The target is a bacterial peptidase, possibly a single domain of it: MIVKIKHAGLRRFWETEQTKGLNPVWIEKFRRILFALDLAANPTDMDFPGFRLHALKRELAGFYAVDVSGNWRIIFRFEEGNTTDIDLIDYH

The starting nanobody, numbered sequentially like the target: QVQLVESGGGLVQAGGSLRLSCAASGFTSSFRDGAWYRQAPGKEREWVAAIDRTGSLIKYADSVKGRFTISRDNAKNTVYLQMNSLKPEDTAVYYCYVRYSEHYWGQGTQVTVSA

Co-folded model of the target and the binder:
């Protein structure tokens, strides 16, 4: 289950379906990613076509990423079988 | 008062079928996401199947894929689990889950599959 969303816009969207502060083109992708994150208990549960799941390194070691568009990614980590520290970042 | 009422559990022989229902009452709107979880004795609760608000996103655990079907009836505010080709390994308490702004859980219904 999703325990914590760090990104305020994604948190508001997940909790209330309000889209303020989010790119409208990406809303359906966010819905698909968040739906999967709420179900996931381990990284392989996030391995869907088009997500391009991968582990991050260095300063983000322990995080995983899925693609949103371009350099934009949703990042997250697992804690006790839950997804947490969910954030939307521009990762180069 | 809001509540989830599960039904359709019971005892069935291996190879048999059951249909679980979970009616969400006391709510003014349809639930967003619906899911079924199960918990066998001495094990942690595990996810089985999930469906989004429109039915366009459906996901199954690998252990039930091809045998179980989740569906929803928004007019009845109900989520269903059709369980076919049941195995003794499917024996568990099955919990309904629905999400609005908050998370709601049913009390669970026992499914027992005899060899």
């Amino acid at each position: 289950m999703i325990v914590k969303i760090k990104h305020a816009g994604l948190r508001r969207f997940w909790e209330t379906e309000q889209t303020k502060g989010l790119n409208p083109v990406w809303i359906e992708k966010f819905r698909r990613i968040l739906f999967a994150l709420d179900l996931a208990a381990n990284p392989t549960d996030m391995d869907f076509p088009g997500f391009r799941l991968h582990a991050l390194k260095r300063e983000l070691a322990g995080f995983y990423a899925v693609d949103v568009s371009g350099n934009w990614r949703i990042i997250f980590r697992f804690e006790e079988g839950n997804t947490t520290d969910i954030d939307l970042i521009d990762y180069h | 008062q809001v509540q989830l009422v599960e039904s359709g559990g019971g005892l069935v022989q291996a190879g048999g079928s059951l249909r679980l229902s979970c009616a969400a009452s006391g709510f003014t709107s349809s639930f967003r996401d619906g899911a079924w979880y199960r918990q066998a004795p001495g094990k942690e609760r595990e996810w089985v199947a999930a469906i989004d608000r429109t039915g366009s996103l459906i996901k199954y655990a690998d252990s039930v894929k091809g045998r179980f079907t989740i569906s929803r009836d928004n007019a009845k505010n109900t989520v269903y689990l059709q369980m076919n080709s049941l195995k003794p390994e499917d024996t568990a308490v099955y919990y309904c889950y629905v999400r609005y702004s908050e998370h709601y859980w049913g009390q669970g219904t026992q499914v027992t599959v005899s060899a």

All structures and binding effects described here were predicted by computation, not measured.

## Variant 1

D33T+S56D underperformed the starting design in silico. The nanobody's CDR1 Asp33 had packed against target Phe35, whereas threonine only grazed it, along with Trp14 and Asp38. Neither residue at CDR2 position 56 made a steady contact. The looser fit at 33 may have been the cost, though the substitutions were not separated.

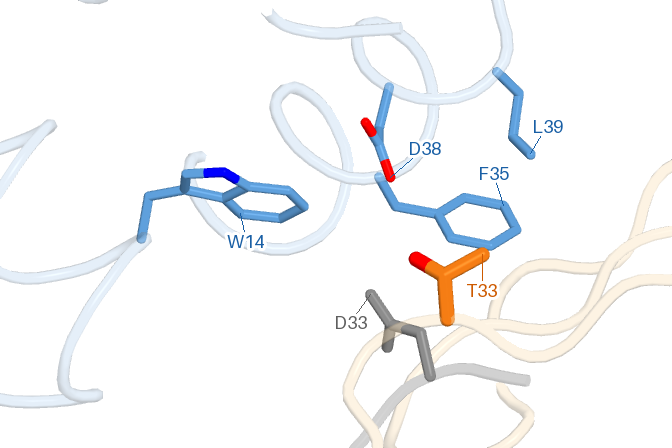
D33T near target Trp14, Phe35, Asp38 and Leu39, with the old side chain gray, the new one orange and target residues blue. Here and below, any dashes link polar atoms that lie close in one sampled model; the text follows the consensus of the predictions, so the two can differ.

## Variant 2

R32N+Y97E also underperformed in silico, and no reliable pose emerged. The nanobody's Arg32 had formed a salt bridge with target Glu17 and a hydrogen bond to the Glu15 backbone, while CDR3 Tyr97 had hydrogen-bonded to target Asp38. Removing a positive charge near one carboxylate and adding a negative charge near another probably suited neither site.

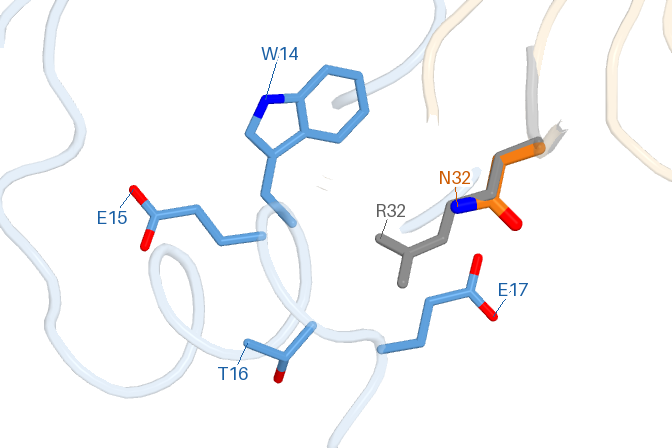
R32N, laid onto the earlier pose, with target Trp14, Glu15, Thr16 and Glu17.

## Variant 3

With A50M+K59L+S101Y, the design underperformed badly in silico and could not be placed with confidence. In CDR2, Ala50 had sat against target Phe35 and Leu39, and Lys59 against Leu39 and Phe48; CDR3 Ser101 was peripheral. Methionine may have crowded the alanine's site, but any of the three could have contributed.

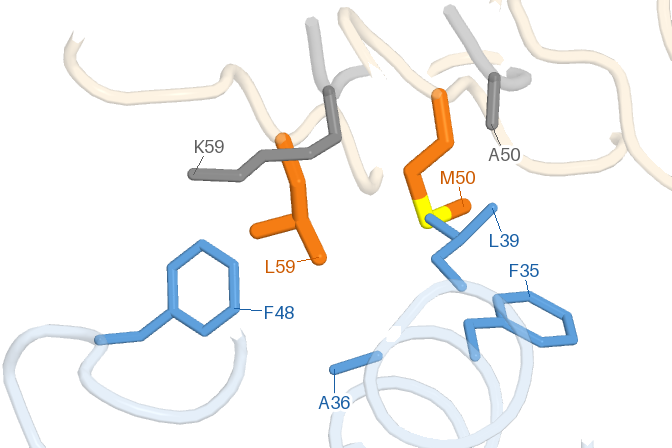
K59L and A50M with target Phe35, Ala36, Leu39 and Phe48.

## Variant 4

D52Y+L57G+R99F underperformed by a wide margin in silico, again without a dependable pose. The nanobody's Asp52 and Leu57 had both packed on target Phe35, and its Arg99 had hydrogen-bonded to the backbone of target Trp14. Adding a ring at 52 while removing the side chain at 57 plausibly spoiled the fit around Phe35.

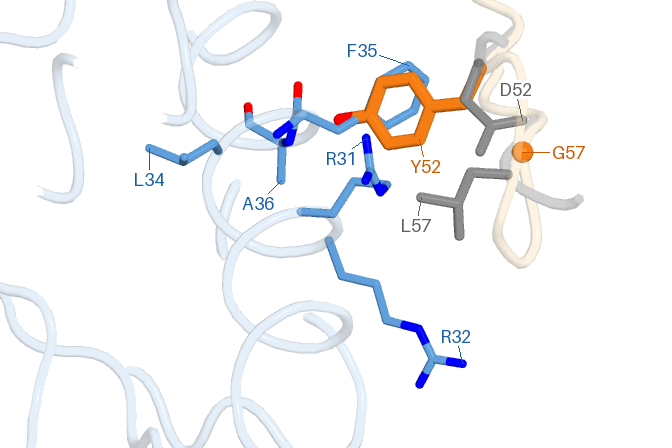
D52Y and L57G, laid onto the earlier pose, with target Arg31, Arg32, Leu34, Phe35 and Ala36.

## Variant 5

R32N+R53D+L57W underperformed in silico. The nanobody's Asn32 still touched target Glu17 but lacked the arginine's salt bridge and hydrogen bond. CDR2 position 53 traded one like-charge neighbor, target Arg31, for another, Glu28. The larger Trp57 extended its packing to target Ala36 and Phe48, but the pose shifted, and the nanobody lost contacts at Asp52, Lys59 and framework Trp105.

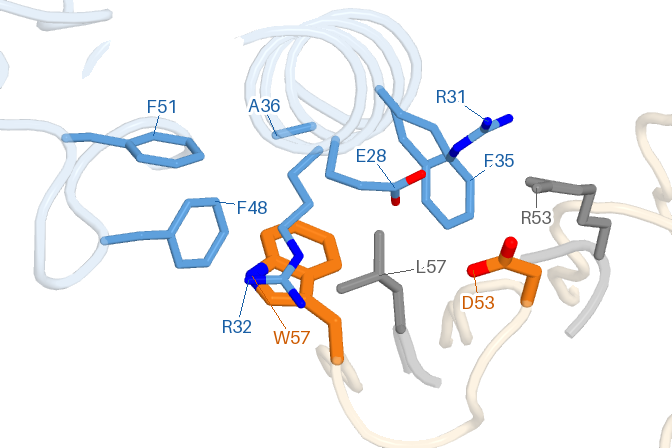
L57W and R53D with target Glu28, Arg31, Arg32, Phe35, Ala36, Phe48 and Phe51.

## Variant 6

L57I alone underperformed in silico. Isoleucine kept the leucine's packing on target Arg32 and Phe35 and added Arg31, while the nanobody's Lys59 came off target Leu39. Since the two side chains are the same size, the branch nearer the backbone may have been a poorer fit.

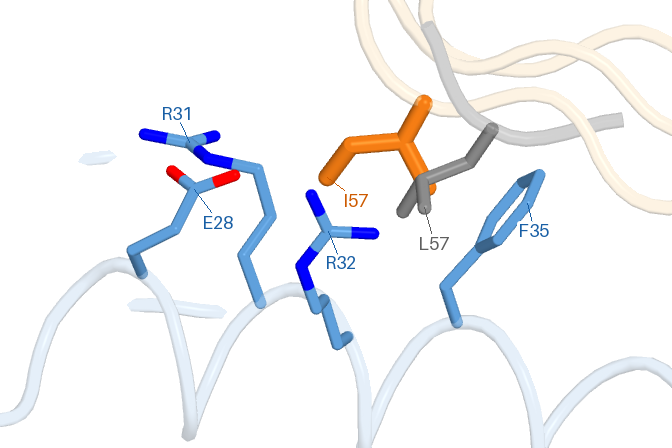
L57I with target Glu28, Arg31, Arg32 and Phe35.

## Variant 7

The single substitution D52V underperformed severely in silico, leaving no trustworthy pose. The nanobody's Asp52 had packed on target Phe35, so a hydrophobic replacement might seem reasonable. But target Arg31 also lay nearby, and the site probably preferred a small acidic group.

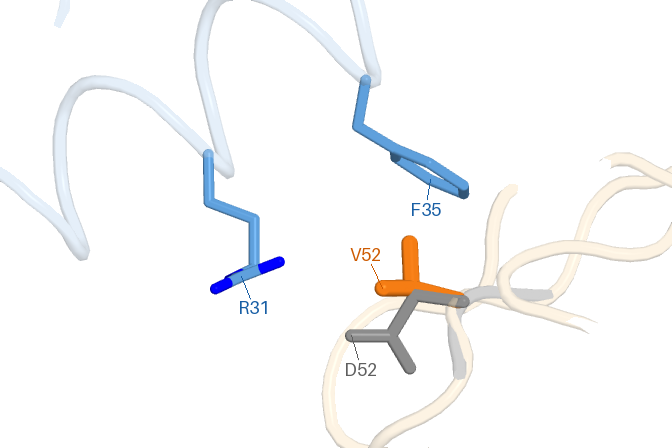
D52V, laid onto the earlier pose, with target Arg31 and Phe35.

## Variant 8

D33L+I51F+S101Q underperformed in silico, and its pose was uncertain. Of the three nanobody residues replaced, only Asp33 had made a firm contact, with target Phe35; Ile51 and Ser101 had merely brushed the target. All three side chains grew, so crowding was possible, but its source could not be assigned.

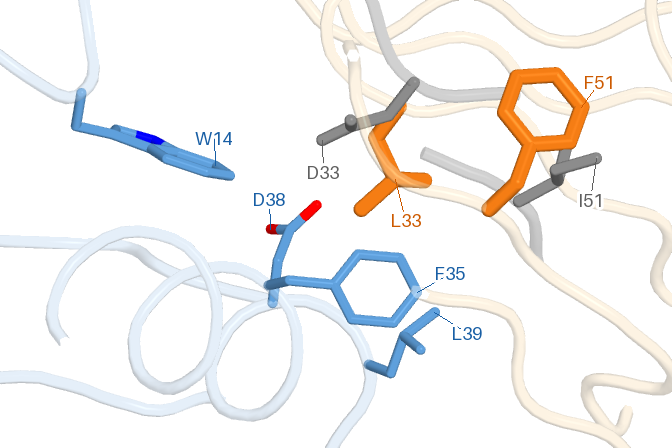
D33L and I51F with target Trp14, Phe35, Asp38 and Leu39.

## Variant 9

In silico, R32G+D33F+L57T underperformed heavily and gave no credible pose. Glycine removed the nanobody side chain that had paired with target Glu17. The other substitutions reshaped two residues that had packed on target Phe35, enlarging one and shrinking the other, so two parts of the interface were probably disturbed at once.

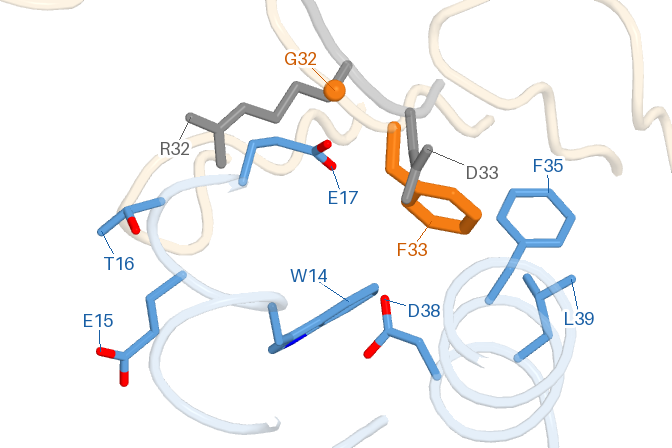
D33F and R32G with target Trp14, Glu15, Thr16, Glu17, Phe35, Asp38 and Leu39.

## Variant 10

R99F on its own underperformed in silico. Phenylalanine kept the CDR3 packing on target Trp14 but could not make the arginine's hydrogen bond to that residue's backbone. New contacts from the nanobody's Arg32 and His103 did not compensate. With acidic target residues nearby, losing the positive charge may also have mattered.

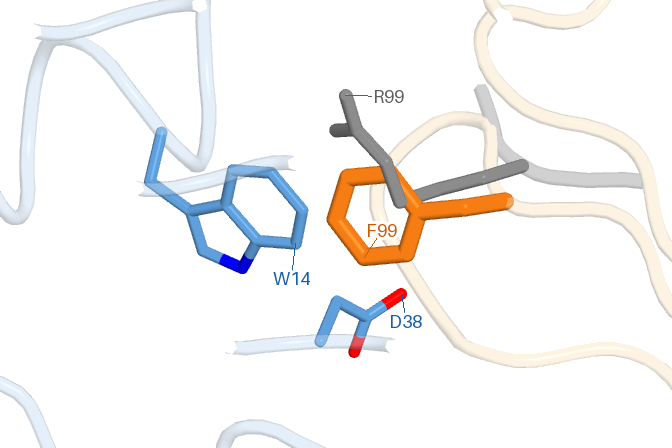
R99F with target Trp14 and Asp38.

## Variant 11

H103Y outperformed the starting design in silico and was carried forward. The CDR3 histidine had scarcely reached target Asp38. Tyrosine packed on target Met1 and Asp38 and hydrogen-bonded to both Asp38 and the Ile2 backbone. Its longer ring and hydroxyl apparently suited a site where the target's N-terminus meets a helix, offering both packing surface and polar partners.

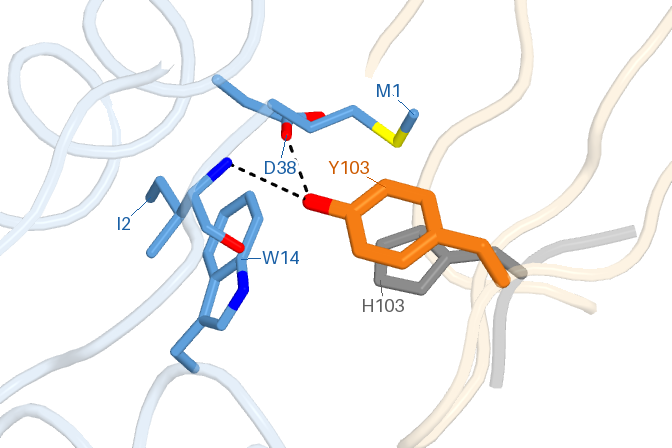
H103Y with target Met1, Ile2, Trp14 and Asp38.

## Variant 12

A50V markedly underperformed the best design so far in silico. The nanobody's valine touched the same target residues as alanine, Phe35 and Leu39, so the contacts did not explain the drop. One reading is that the site had no room for two more methyl groups, consistent with the earlier variant containing Met50.

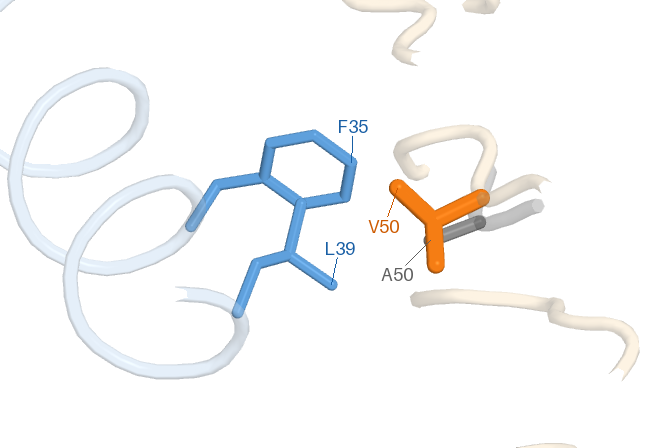
A50V with target Phe35 and Leu39.

## Variant 13

R99K+Y100D+S101R performed about level with the best design so far in silico and was not kept. In CDR3, Lys99 retained the packing on target Trp14 without the backbone hydrogen bond, Asp100 made no lasting contact, and Arg101 only skimmed target Glu15 and Thr16. A new salt bridge from the nanobody's Asp52 to target Arg31 may have offset these losses.

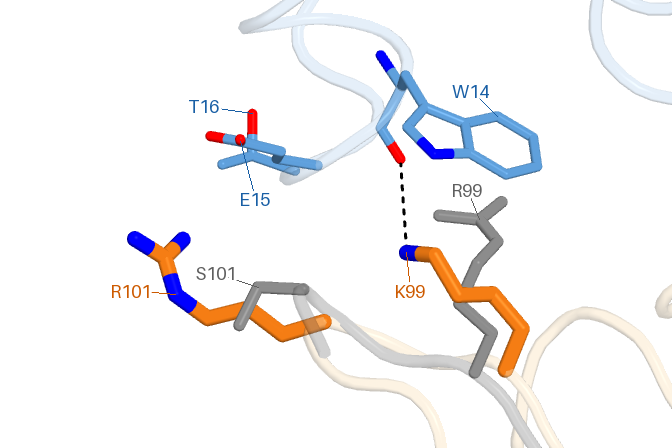
R99K and S101R with target Trp14, Glu15 and Thr16.

## Variant 14

I58V+Y97R+R99T outperformed the best design so far in silico, and all three substitutions were kept. At nanobody position 97, a hydrogen bond to target Asp38 became a salt bridge. Thr99 gave up the arginine's hold on target Trp14, although the nanobody's Arg32 now packed there, and position 58 stayed marginal. The new charge pair was the likeliest benefit, but this variant did not isolate it.

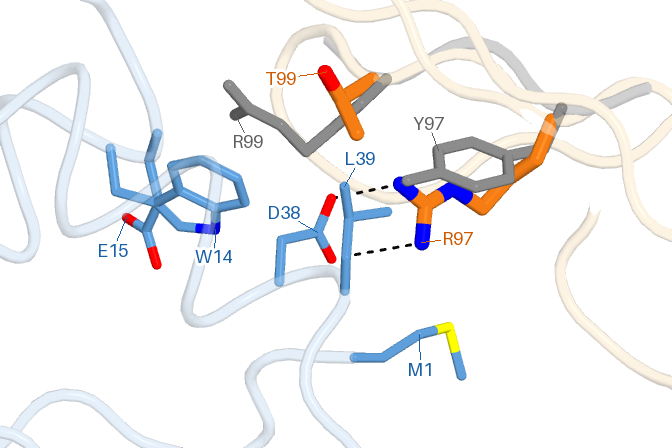
Y97R and R99T with target Met1, Trp14, Glu15, Asp38 and Leu39.

## Variant 15

R32K+R53L made no appreciable difference in silico and was set aside. By now the nanobody's Arg53 was supplying the salt bridge to target Glu17. Leu53 kept only the packing, but Lys32 took over the bridge and preserved a hydrogen bond to the backbone of target Trp14. Glu17 thus seemed to accept a positive partner from either position.

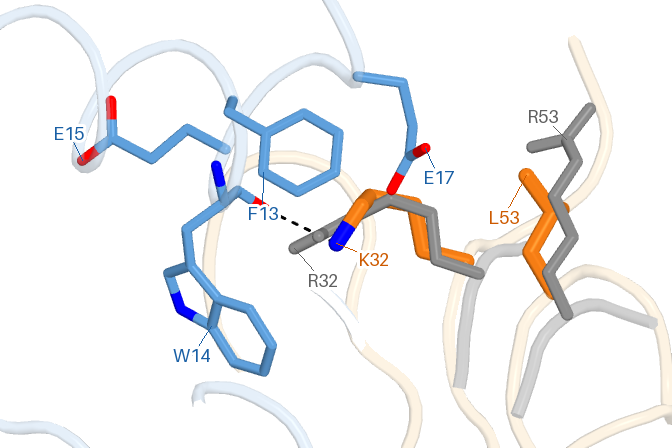
R32K and R53L with target Phe13, Trp14, Glu15 and Glu17.

## Variant 16

The reversion R97Y sharply underperformed the best design so far in silico, and the pose became unreliable. It removed the nanobody's salt bridge to target Asp38, and as a lone substitution it showed how much this design depended on Arg97. Tyrosine had been tolerated earlier, perhaps because the nanobody's Arg99 then supplied a nearby positive charge.

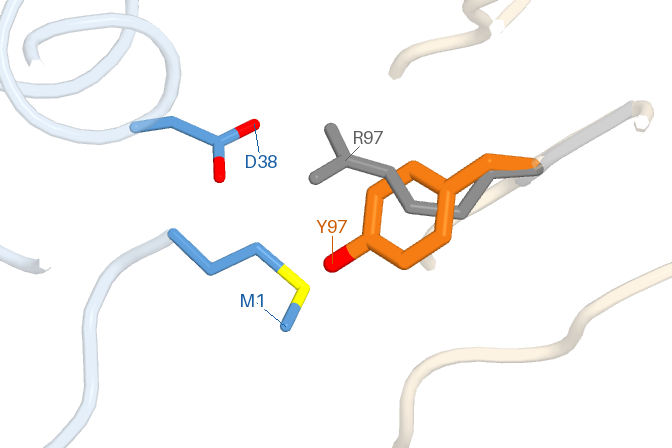
R97Y, laid onto the earlier pose, with target Met1 and Asp38.

## Variant 17

D33A underperformed in silico. The nanobody's Asp33 lay close to the like charge of target Asp38, so removing it might have been expected to help. But it also packed on target Phe35, and alanine held no steady contact. That packing apparently mattered more than the repulsion.

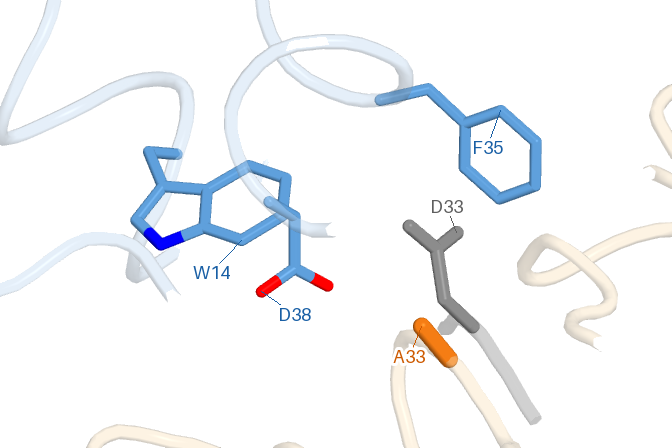
D33A with target Trp14, Phe35 and Asp38.

## Variant 18

With T99K+Y100D, the variant outperformed the best design so far in silico, and both substitutions were retained. Lys99 restored the CDR3 packing on target Trp14 that threonine had lacked, while Asp100 remained at the periphery. The nanobody's Asp52 also gained a salt bridge to target Arg31, and its Lys59 reached Phe35. The lysine's length plausibly helped, though Asp100 may have contributed indirectly.

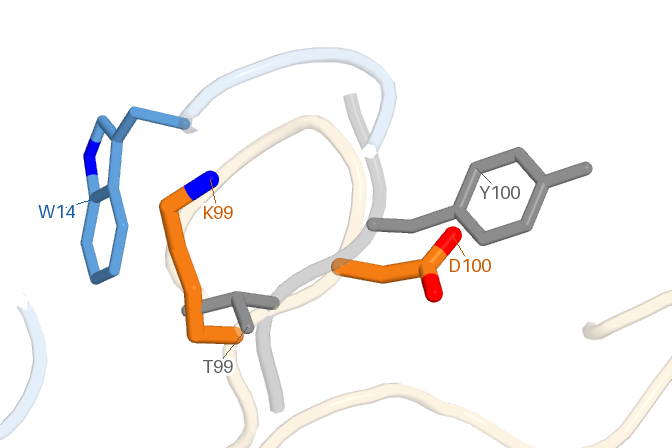
T99K and Y100D with target Trp14.

## Variant 19

D33N+R97Y+S101R greatly underperformed the best design so far in silico. The nanobody's Asn33 kept the packing on target Phe35 without the like-charge pairing, and Arg101 made only glancing contacts. Tyr97, however, reduced the salt bridge with target Asp38 to a hydrogen bond and lost the packing on Met1, and the bridge to target Arg31 also disappeared. Given its effect alone, R97Y was the main suspect.

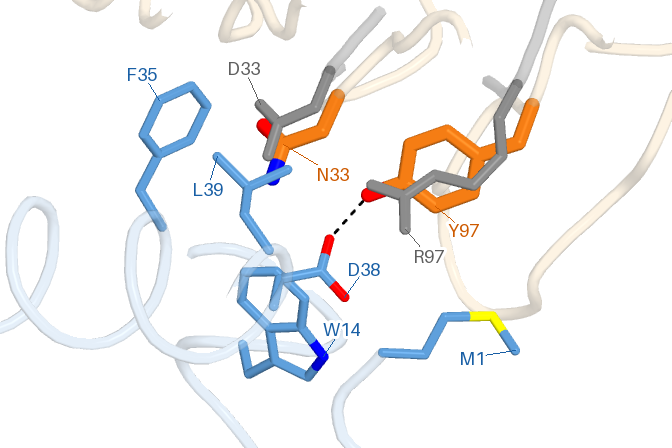
D33N and R97Y with target Met1, Trp14, Phe35, Asp38 and Leu39.

## What the predictions favor

The best design overall was variant 18, carrying I58V+Y97R+R99K+Y100D+H103Y. It far outperformed the starting design in silico, although its modelled interface was only moderately confident.

Its sequence: QVQLVESGGGLVQAGGSLRLSCAASGFTSSFRDGAWYRQAPGKEREWVAAIDRTGSLVKYADSVKGRFTISRDNAKNTVYLQMNSLKPEDTAVYYCRVKDSEYYWGQGTQVTVSA

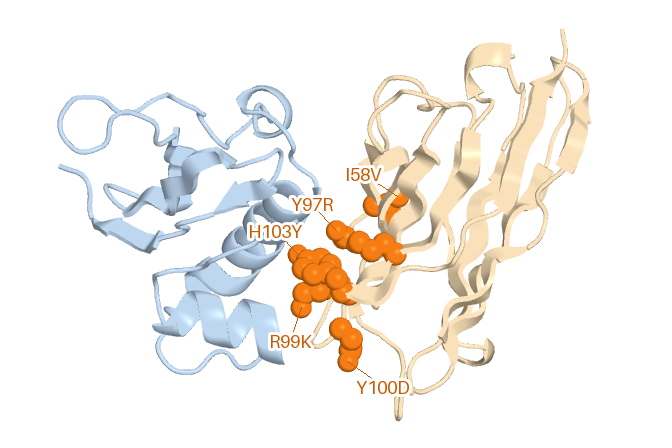
The final complex, with the target pale blue, the nanobody pale orange and side chains that differ from the start as orange spheres.

The predictions favored a close fit over the target's hydrophobic Phe35 and Leu39, made by the nanobody's Asp33, framework Trp47, Ala50, Asp52, Leu57 and Lys59. Single substitutions supported alanine at 50, aspartate at 52, leucine at 57 and something longer than alanine at 33.

Around that patch, they favored complementary charges: the nanobody's Arg97 against target Asp38, its Asp52 against Arg31, and a basic residue at 32 or 53 for Glu17. Tyrosine at 103 tied target Asp38 to the N-terminus, beside the packing of framework Trp105 on Met1, and a long basic side chain at 99 appeared to suit target Trp14. Nanobody positions 56, 58, 100 and 101 contributed little direct contact.

The changes to avoid, on these predictions, were extra bulk at 50, a hydrophobic residue at 52, branching near the backbone at 57, phenylalanine at 99, and loss of the positive charge facing target Asp38.